Scientist: The target is bacterial large ribosomal subunit protein uL29: MKNSEILNLTTEEIVDQIAEERTTLSKLKFAHAVSAIENPNRIKYARKAIARLQTELSNRKSADASTEGETATEAQ

The starting antibody Fv, numbered sequentially along each chain, is: VH: QVQLVQSGAEVKKPGASVKVSCKASGYTFTDSSIHWVRQAPGQGLEWMGYIIPSTGFTKYAQNFQDRVTMTRDTSISTAYMELSRLRSDDTAVYYCARLKDGRLGGPFFAYWGQGTTVTVSS VL: DIVMSQSPSSLSASVGDRVTITCKSSQSLLDSYGRDYLLAWYQQKPGKSPKLLIYWASNRESGVPDRFSGSGSGTDFTLTISSLQPEDFATYYCQQALSGRTFGQGTKLEIK

Colleague: However plausible they seem, all the structures and binding effects here are computed predictions, not measurements.

Scientist: Are heavy-chain S33K and G102L together predicted to strengthen or weaken binding?

Colleague: They are predicted to weaken it greatly, so the starting design stays. S33 in CDR-H1 sits at the edge of target E13, and G102 in CDR-H3 grazes target L7, N8 and L9. Larger side chains may not fit, but the variant has no reliable pose to confirm that.

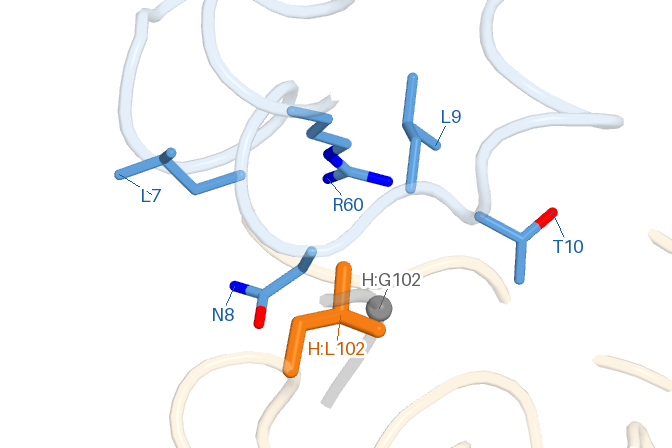
Heavy-chain G102L is overlaid on the earlier pose near target L7, N8 and L9, with the old residue gray, the new orange and the target blue. Throughout, dashed lines are the polar contacts of just the one model drawn; the discussion ignores those that don't recur across predictions.

Scientist: What do heavy-chain R103L and light-chain Y33H do to complex formation?

Colleague: It is predicted to be disfavoured, and neither is kept. R103 in CDR-H3 rests against target R60 despite their like charges, while Y33 in CDR-L1 lies against target K61 and D64. Smaller replacements may lose that packing, though the variant cannot be placed with confidence.

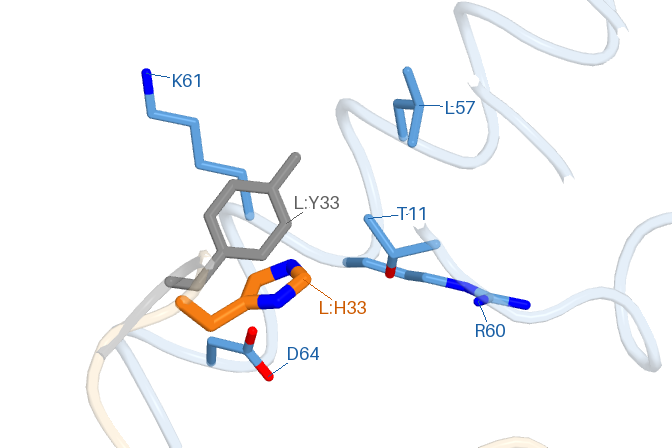
Light-chain Y33H is overlaid on the earlier pose near target K61 and D64.

Scientist: Is heavy-chain D31Y with light-chain R35L a downgrade?

Colleague: No, it is predicted to be a lateral move, so the starting design remains. In CDR-H1, Y31 keeps the hydrogen bond to target S4 and trades a backbone bond to N8 for packing against E5 and N8. In CDR-L1, L35 only brushes target D64, where arginine packs. Heavy-chain S54 also loses its bond to target E5, so gains and losses may cancel.

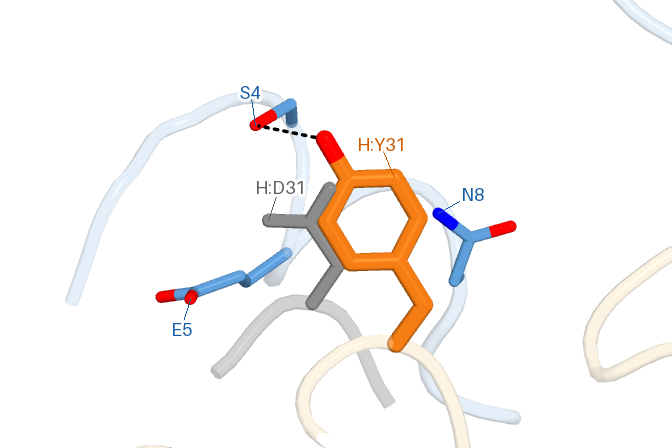
Heavy-chain D31Y is shown with target S4, E5 and N8.

Scientist: Does heavy-chain G102P with light-chain Y33V and A97Y outperform the best design so far?

Colleague: No, they are predicted to perform alike, and none is adopted. V33 keeps contact with target D64 but not K61, while P102 and CDR-L3's Y97 stay peripheral. Heavy-chain S54 and P107 lose their contacts with target E5 and T10, respectively. The contacts do not explain why this costs so little.

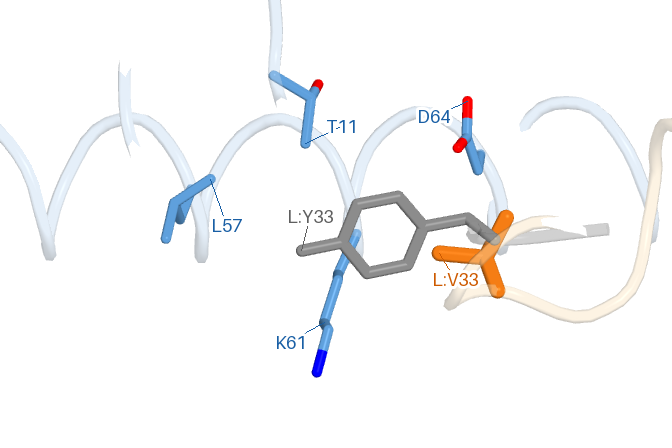
Light-chain Y33V is shown with target T11, L57, K61 and D64.

Scientist: Suppose I order heavy-chain S54Y with R103F. Should it bind better or worse?

Colleague: Far worse, by prediction, so both are dropped. S54 in CDR-H2 hydrogen-bonds to target E5, and R103 lies against target R60. Rigid rings may suit these sites poorly, but without a dependable pose the cause is uncertain.

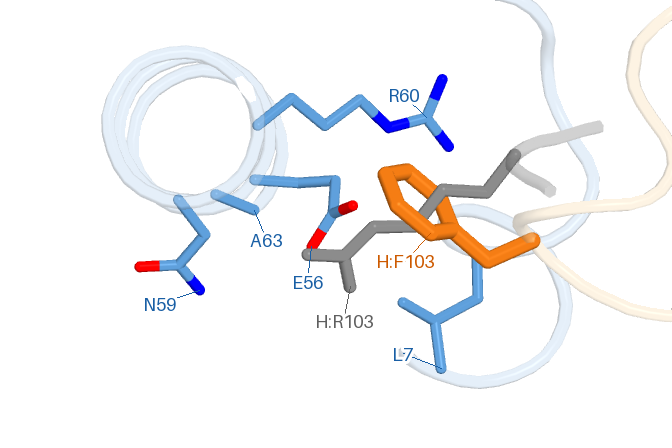
Heavy-chain R103F is overlaid on the earlier pose near target L7, E56 and R60.

Scientist: Do light-chain S32H and R35I strengthen or weaken binding?

Colleague: They are predicted to weaken it, and the starting design stands. In CDR-L1, S32 skims target T11 and R35 meets target D64; the variant's pose is uncertain. Since leucine at light-chain 35 is tolerated in round three, the histidine or isoleucine's branching near the backbone may matter more than the lost charge.

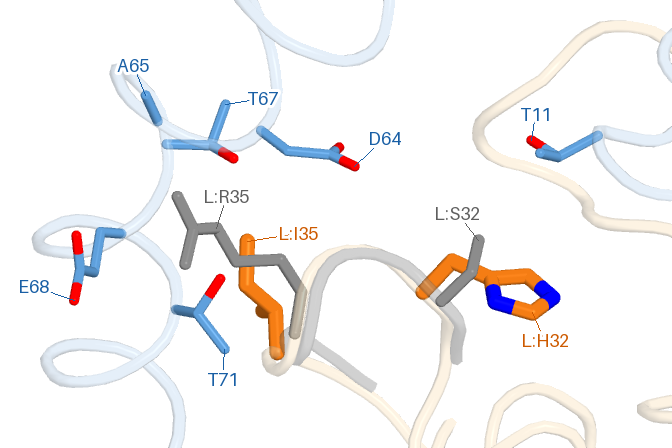
Light-chain R35I and S32H are overlaid on the earlier pose near target T11, D64 and E68.

Scientist: How do light-chain Y33W, D36Y and R101K affect complex formation?

Colleague: It is predicted to be strongly favoured, and all three carry forward. W33 spreads across target T11, R60 and K61, whereas tyrosine covers K61 and D64. Its larger ring plausibly bridges the two helical segments, lying against the aliphatic parts of their side chains. Y36 in CDR-L1 lightly meets target D64 and A65, replacing an acid that has no steady contact. K101 in CDR-L3 gives up arginine's salt bridge to target E13, while light-chain R35 gains a hydrogen bond to the target's K61 backbone. No single substitution can take the credit.

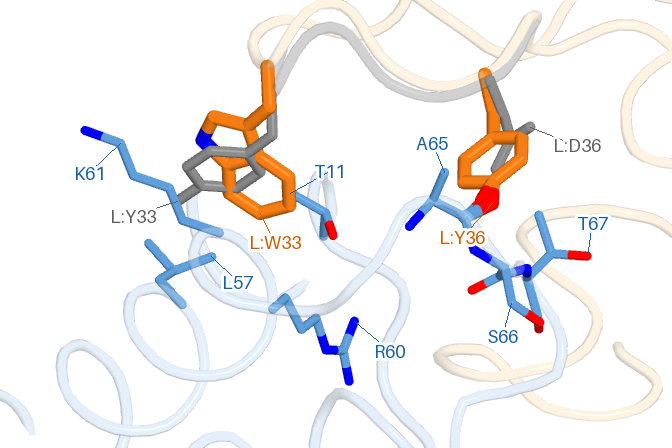
Light-chain Y33W and D36Y are shown near target T11, R60, K61 and A65, with the old binder overlaid on the new pose.

Scientist: Would heavy-chain G102S and R103K with light-chain W33Y count as a downgrade?

Colleague: Yes, a large predicted downgrade, so round seven's design stays. S102 hydrogen-bonds to the target's N8 backbone, as glycine's backbone does, and adds packing against T10. Y33 still covers target R60 and K61 and hydrogen-bonds to T11. However, K103 loses arginine's packing against target R60, and heavy-chain D31, H35 and I52 lose contacts with target N8, E13 and Q17, respectively. The damage may be spread across the interface.

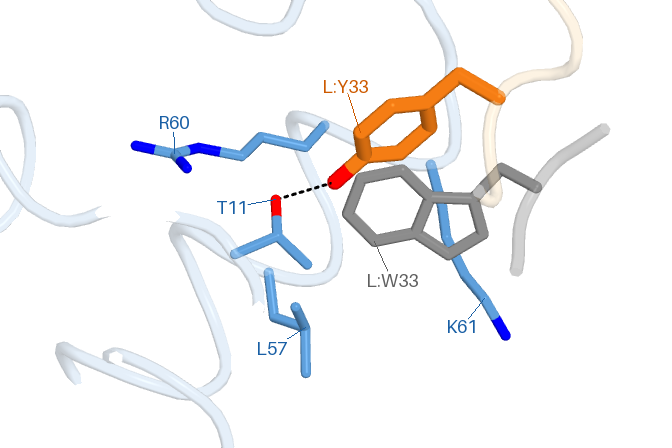
Light-chain W33Y is shown with target T11, L57, R60 and K61.

Scientist: Does heavy-chain D31E with light-chain R35Q and Y36T outperform the best design so far?

Colleague: No, predicted binding is similar, and nothing carries forward. The longer E31 adds a hydrogen bond to target S4 and packing against E5. Q35 exchanges arginine's bonds to the target backbone at R60, K61 and A63 for bonds to E68 and the D64 backbone. T36 loses tyrosine's light contact. The pose shifts, apparently to a comparable arrangement.

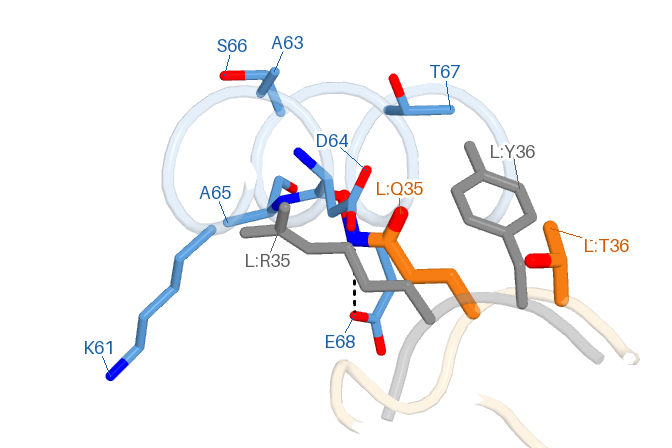
Light-chain R35Q and Y36T are shown with target K61, D64, A65 and E68.

Scientist: I'm considering heavy-chain S32L with light-chain W33D and G100N. Does it bind better or worse?

Colleague: Worse; predicted binding drops, so these are set aside. L32 in CDR-H1 grazes target N8 just as serine does, and N100 in CDR-L3 keeps the backbone bond to target E12. D33 retains only a faint contact with target K61, suggesting that an opposite charge cannot replace the ring's surface. Heavy-chain hydrogen bonds to target E5, N8 and E13 also disappear.

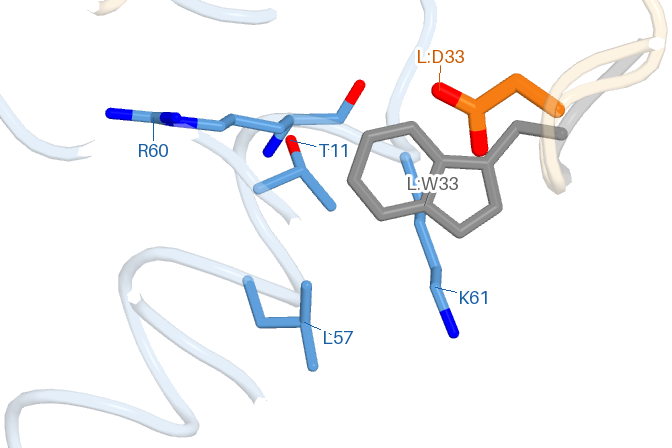
Light-chain W33D is shown with target T11, L57, R60 and K61.

Scientist: Are heavy-chain S32F and G106N expected to strengthen or weaken binding?

Colleague: They are predicted to strengthen it, and both are kept. F32 lies against target N8, which serine and leucine hardly reach, while position 106 in CDR-H3 stays marginal to target T10. A flat ring against the asparagine is a plausible gain, though the substitutions are not separated. The improvement comes despite heavy-chain G102 losing its backbone bond to target N8, and heavy-chain R103 its packing against target R60.

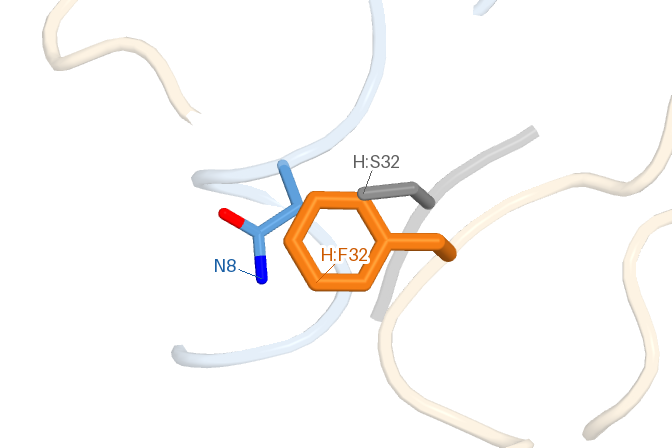
Heavy-chain S32F is shown with target N8.

Scientist: What happens to complex formation with light-chain Y36L and K101G?

Colleague: It is predicted to be essentially unaffected, so round eleven's design remains. L36 packs against target A65, whereas tyrosine only skims D64 and E70. G101 loses lysine's slight contact with target E12. Neither original side chain appears essential in this setting.

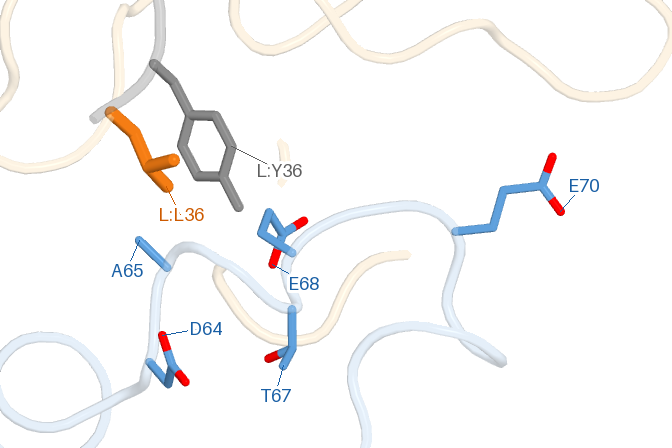
Light-chain Y36L is shown with target D64, A65 and E70.

Scientist: Should I consider heavy-chain T30Y with Y50K a downgrade?

Colleague: Yes, a severe one in the predictions, and neither is retained. Y30 in CDR-H1 meets target E5 more fully than threonine does. K50 in CDR-H2 forms a salt bridge with target E13 but loses tyrosine's hydrogen bond to D16. Heavy-chain H35 also loses its bond to target E13, and heavy-chain D31 its backbone bond to target N8. A new charge pair may not repay a disrupted hydrogen-bond network.

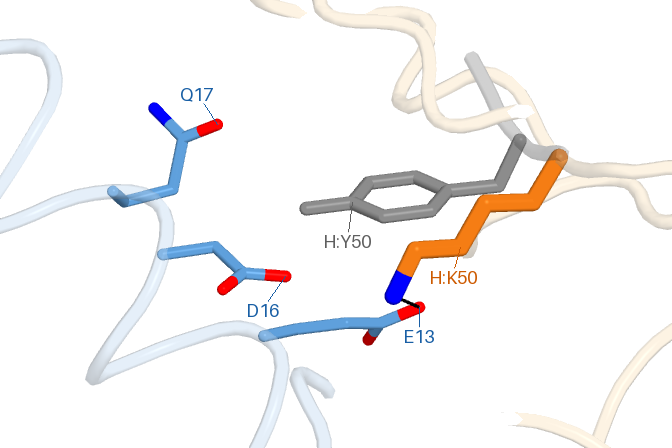
Heavy-chain Y50K is shown with target E13, D16 and Q17.

Scientist: Does heavy-chain L99Q with light-chain R35D outperform the best design so far?

Colleague: No, it is predicted to underperform badly and is discarded. Q99 in CDR-H3 swaps leucine's packing against target T10 for a hydrogen bond to the N8 backbone. D35 puts negative charge beside target D64 and E68, and the pose shifts. Repulsion is a likely contributor, since variants with uncharged leucine or glutamine there hold level.

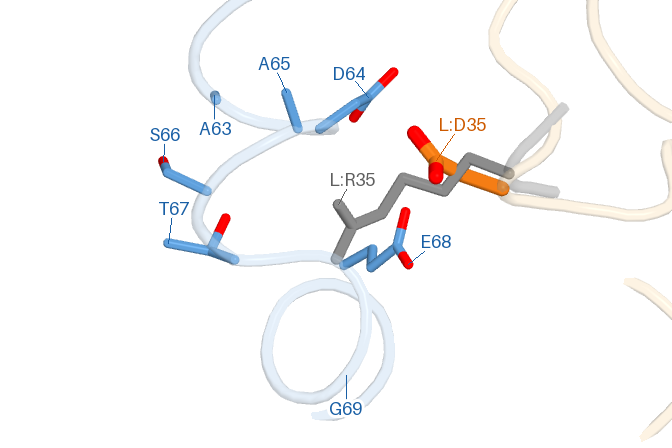
Light-chain R35D is shown with target A63, D64 and E68.

Scientist: If I order heavy-chain D31E with L99R, should I expect better or worse binding?

Colleague: Better; predicted binding improves, and both carry forward. E31 packs against and hydrogen-bonds to target S4, giving up the backbone bond to N8 but escaping the like charge of E5. R99 leaves target T10 to pack against N8 and bond to its backbone. Elsewhere, heavy-chain T30 bonds to target E5, heavy-chain L104 meets target E68, and light-chain K101 forms a salt bridge with target E12. D31E also appears in the neutral ninth round, so arginine or the combination may matter, but neither is isolated.

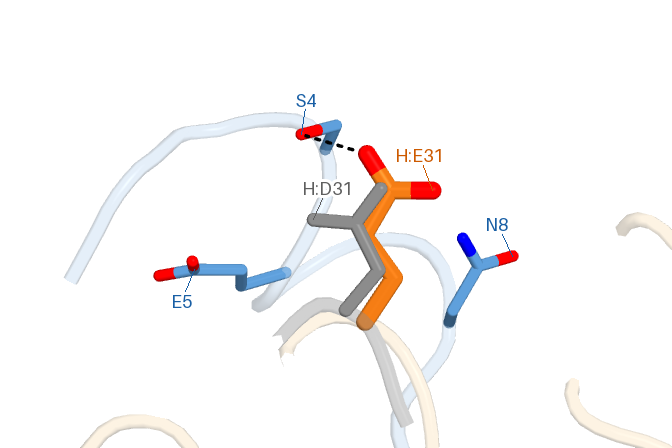
Heavy-chain D31E is shown with target S4, E5 and N8.

Scientist: Do heavy-chain S33W and G105D with light-chain A97N strengthen or weaken binding?

Colleague: They are predicted to weaken it sharply, so none is kept. Heavy-chain W33 replaces serine's hydrogen bond to target E13 with packing against E13 and D16. D105 in CDR-H3 and N97 in CDR-L3 turn glancing contacts into hydrogen bonds with target T11 and E12, respectively, and heavy-chain R99 gains a salt bridge to target E13. Yet the pose shifts, and heavy-chain T30 and E31 lose their hold on target E5 and S4. Added bulk may displace the binder.

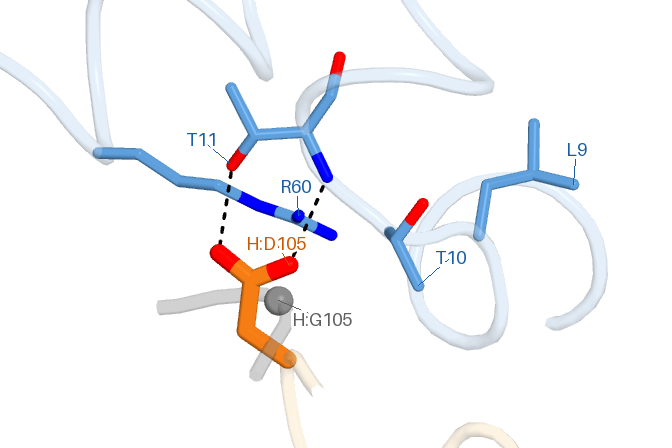
Heavy-chain G105D is shown with target L9, T10, T11 and R60.

Scientist: Which design is best overall?

Colleague: Round fifteen's, which is predicted to bind far better than the start. It carries heavy-chain D31E, S32F, L99R and G106N with light-chain Y33W, D36Y and R101K: VH: QVQLVQSGAEVKKPGASVKVSCKASGYTFTEFSIHWVRQAPGQGLEWMGYIIPSTGFTKYAQNFQDRVTMTRDTSISTAYMELSRLRSDDTAVYYCARRKDGRLGNPFFAYWGQGTTVTVSS VL: DIVMSQSPSSLSASVGDRVTITCKSSQSLLDSWGRYYLLAWYQQKPGKSPKLLIYWASNRESGVPDRFSGSGSGTDFTLTISSLQPEDFATYYCQQALSGKTFGQGTKLEIK

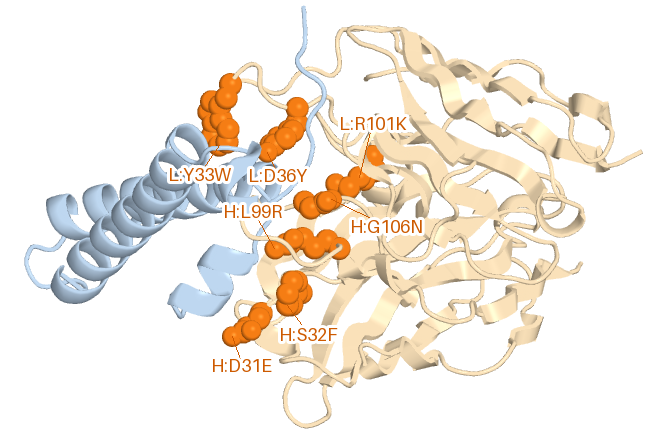
The whole final complex shows the target in pale blue, the binder in pale orange and the side chains that differ from the start as orange spheres.

Scientist: What does this target want from a binder?

Colleague: The predictions favour hydrogen-bond donors and well-placed positive charges along its acidic helix. Heavy-chain S33 and H35 bond to target E13, heavy-chain Y50 and K59 engage target D16, and light-chain K101 and the G100 backbone meet target E12. Heavy-chain I52 and F57 add nonpolar packing around target Q17.

Near the target's N-terminus, they favour polar heavy-chain T30 and E31 at target E5 and S4, with aromatic heavy-chain F32 and long, basic R99 at target N8. They also favour a broad ring at light-chain 33, spanning target T11, L57, R60 and K61, with light-chain R35 donating hydrogen bonds to the nearby target backbone.

Because the substitutions come in groups, the cautions are inferences: avoid bulk at heavy-chain 33, acids at light-chain 33 or 35, and replacing heavy-chain Y50 or R103. Every variant seen to lose the bond between heavy-chain H35 and target E13 fares worse, so the predictions favour adding contacts while leaving that network intact.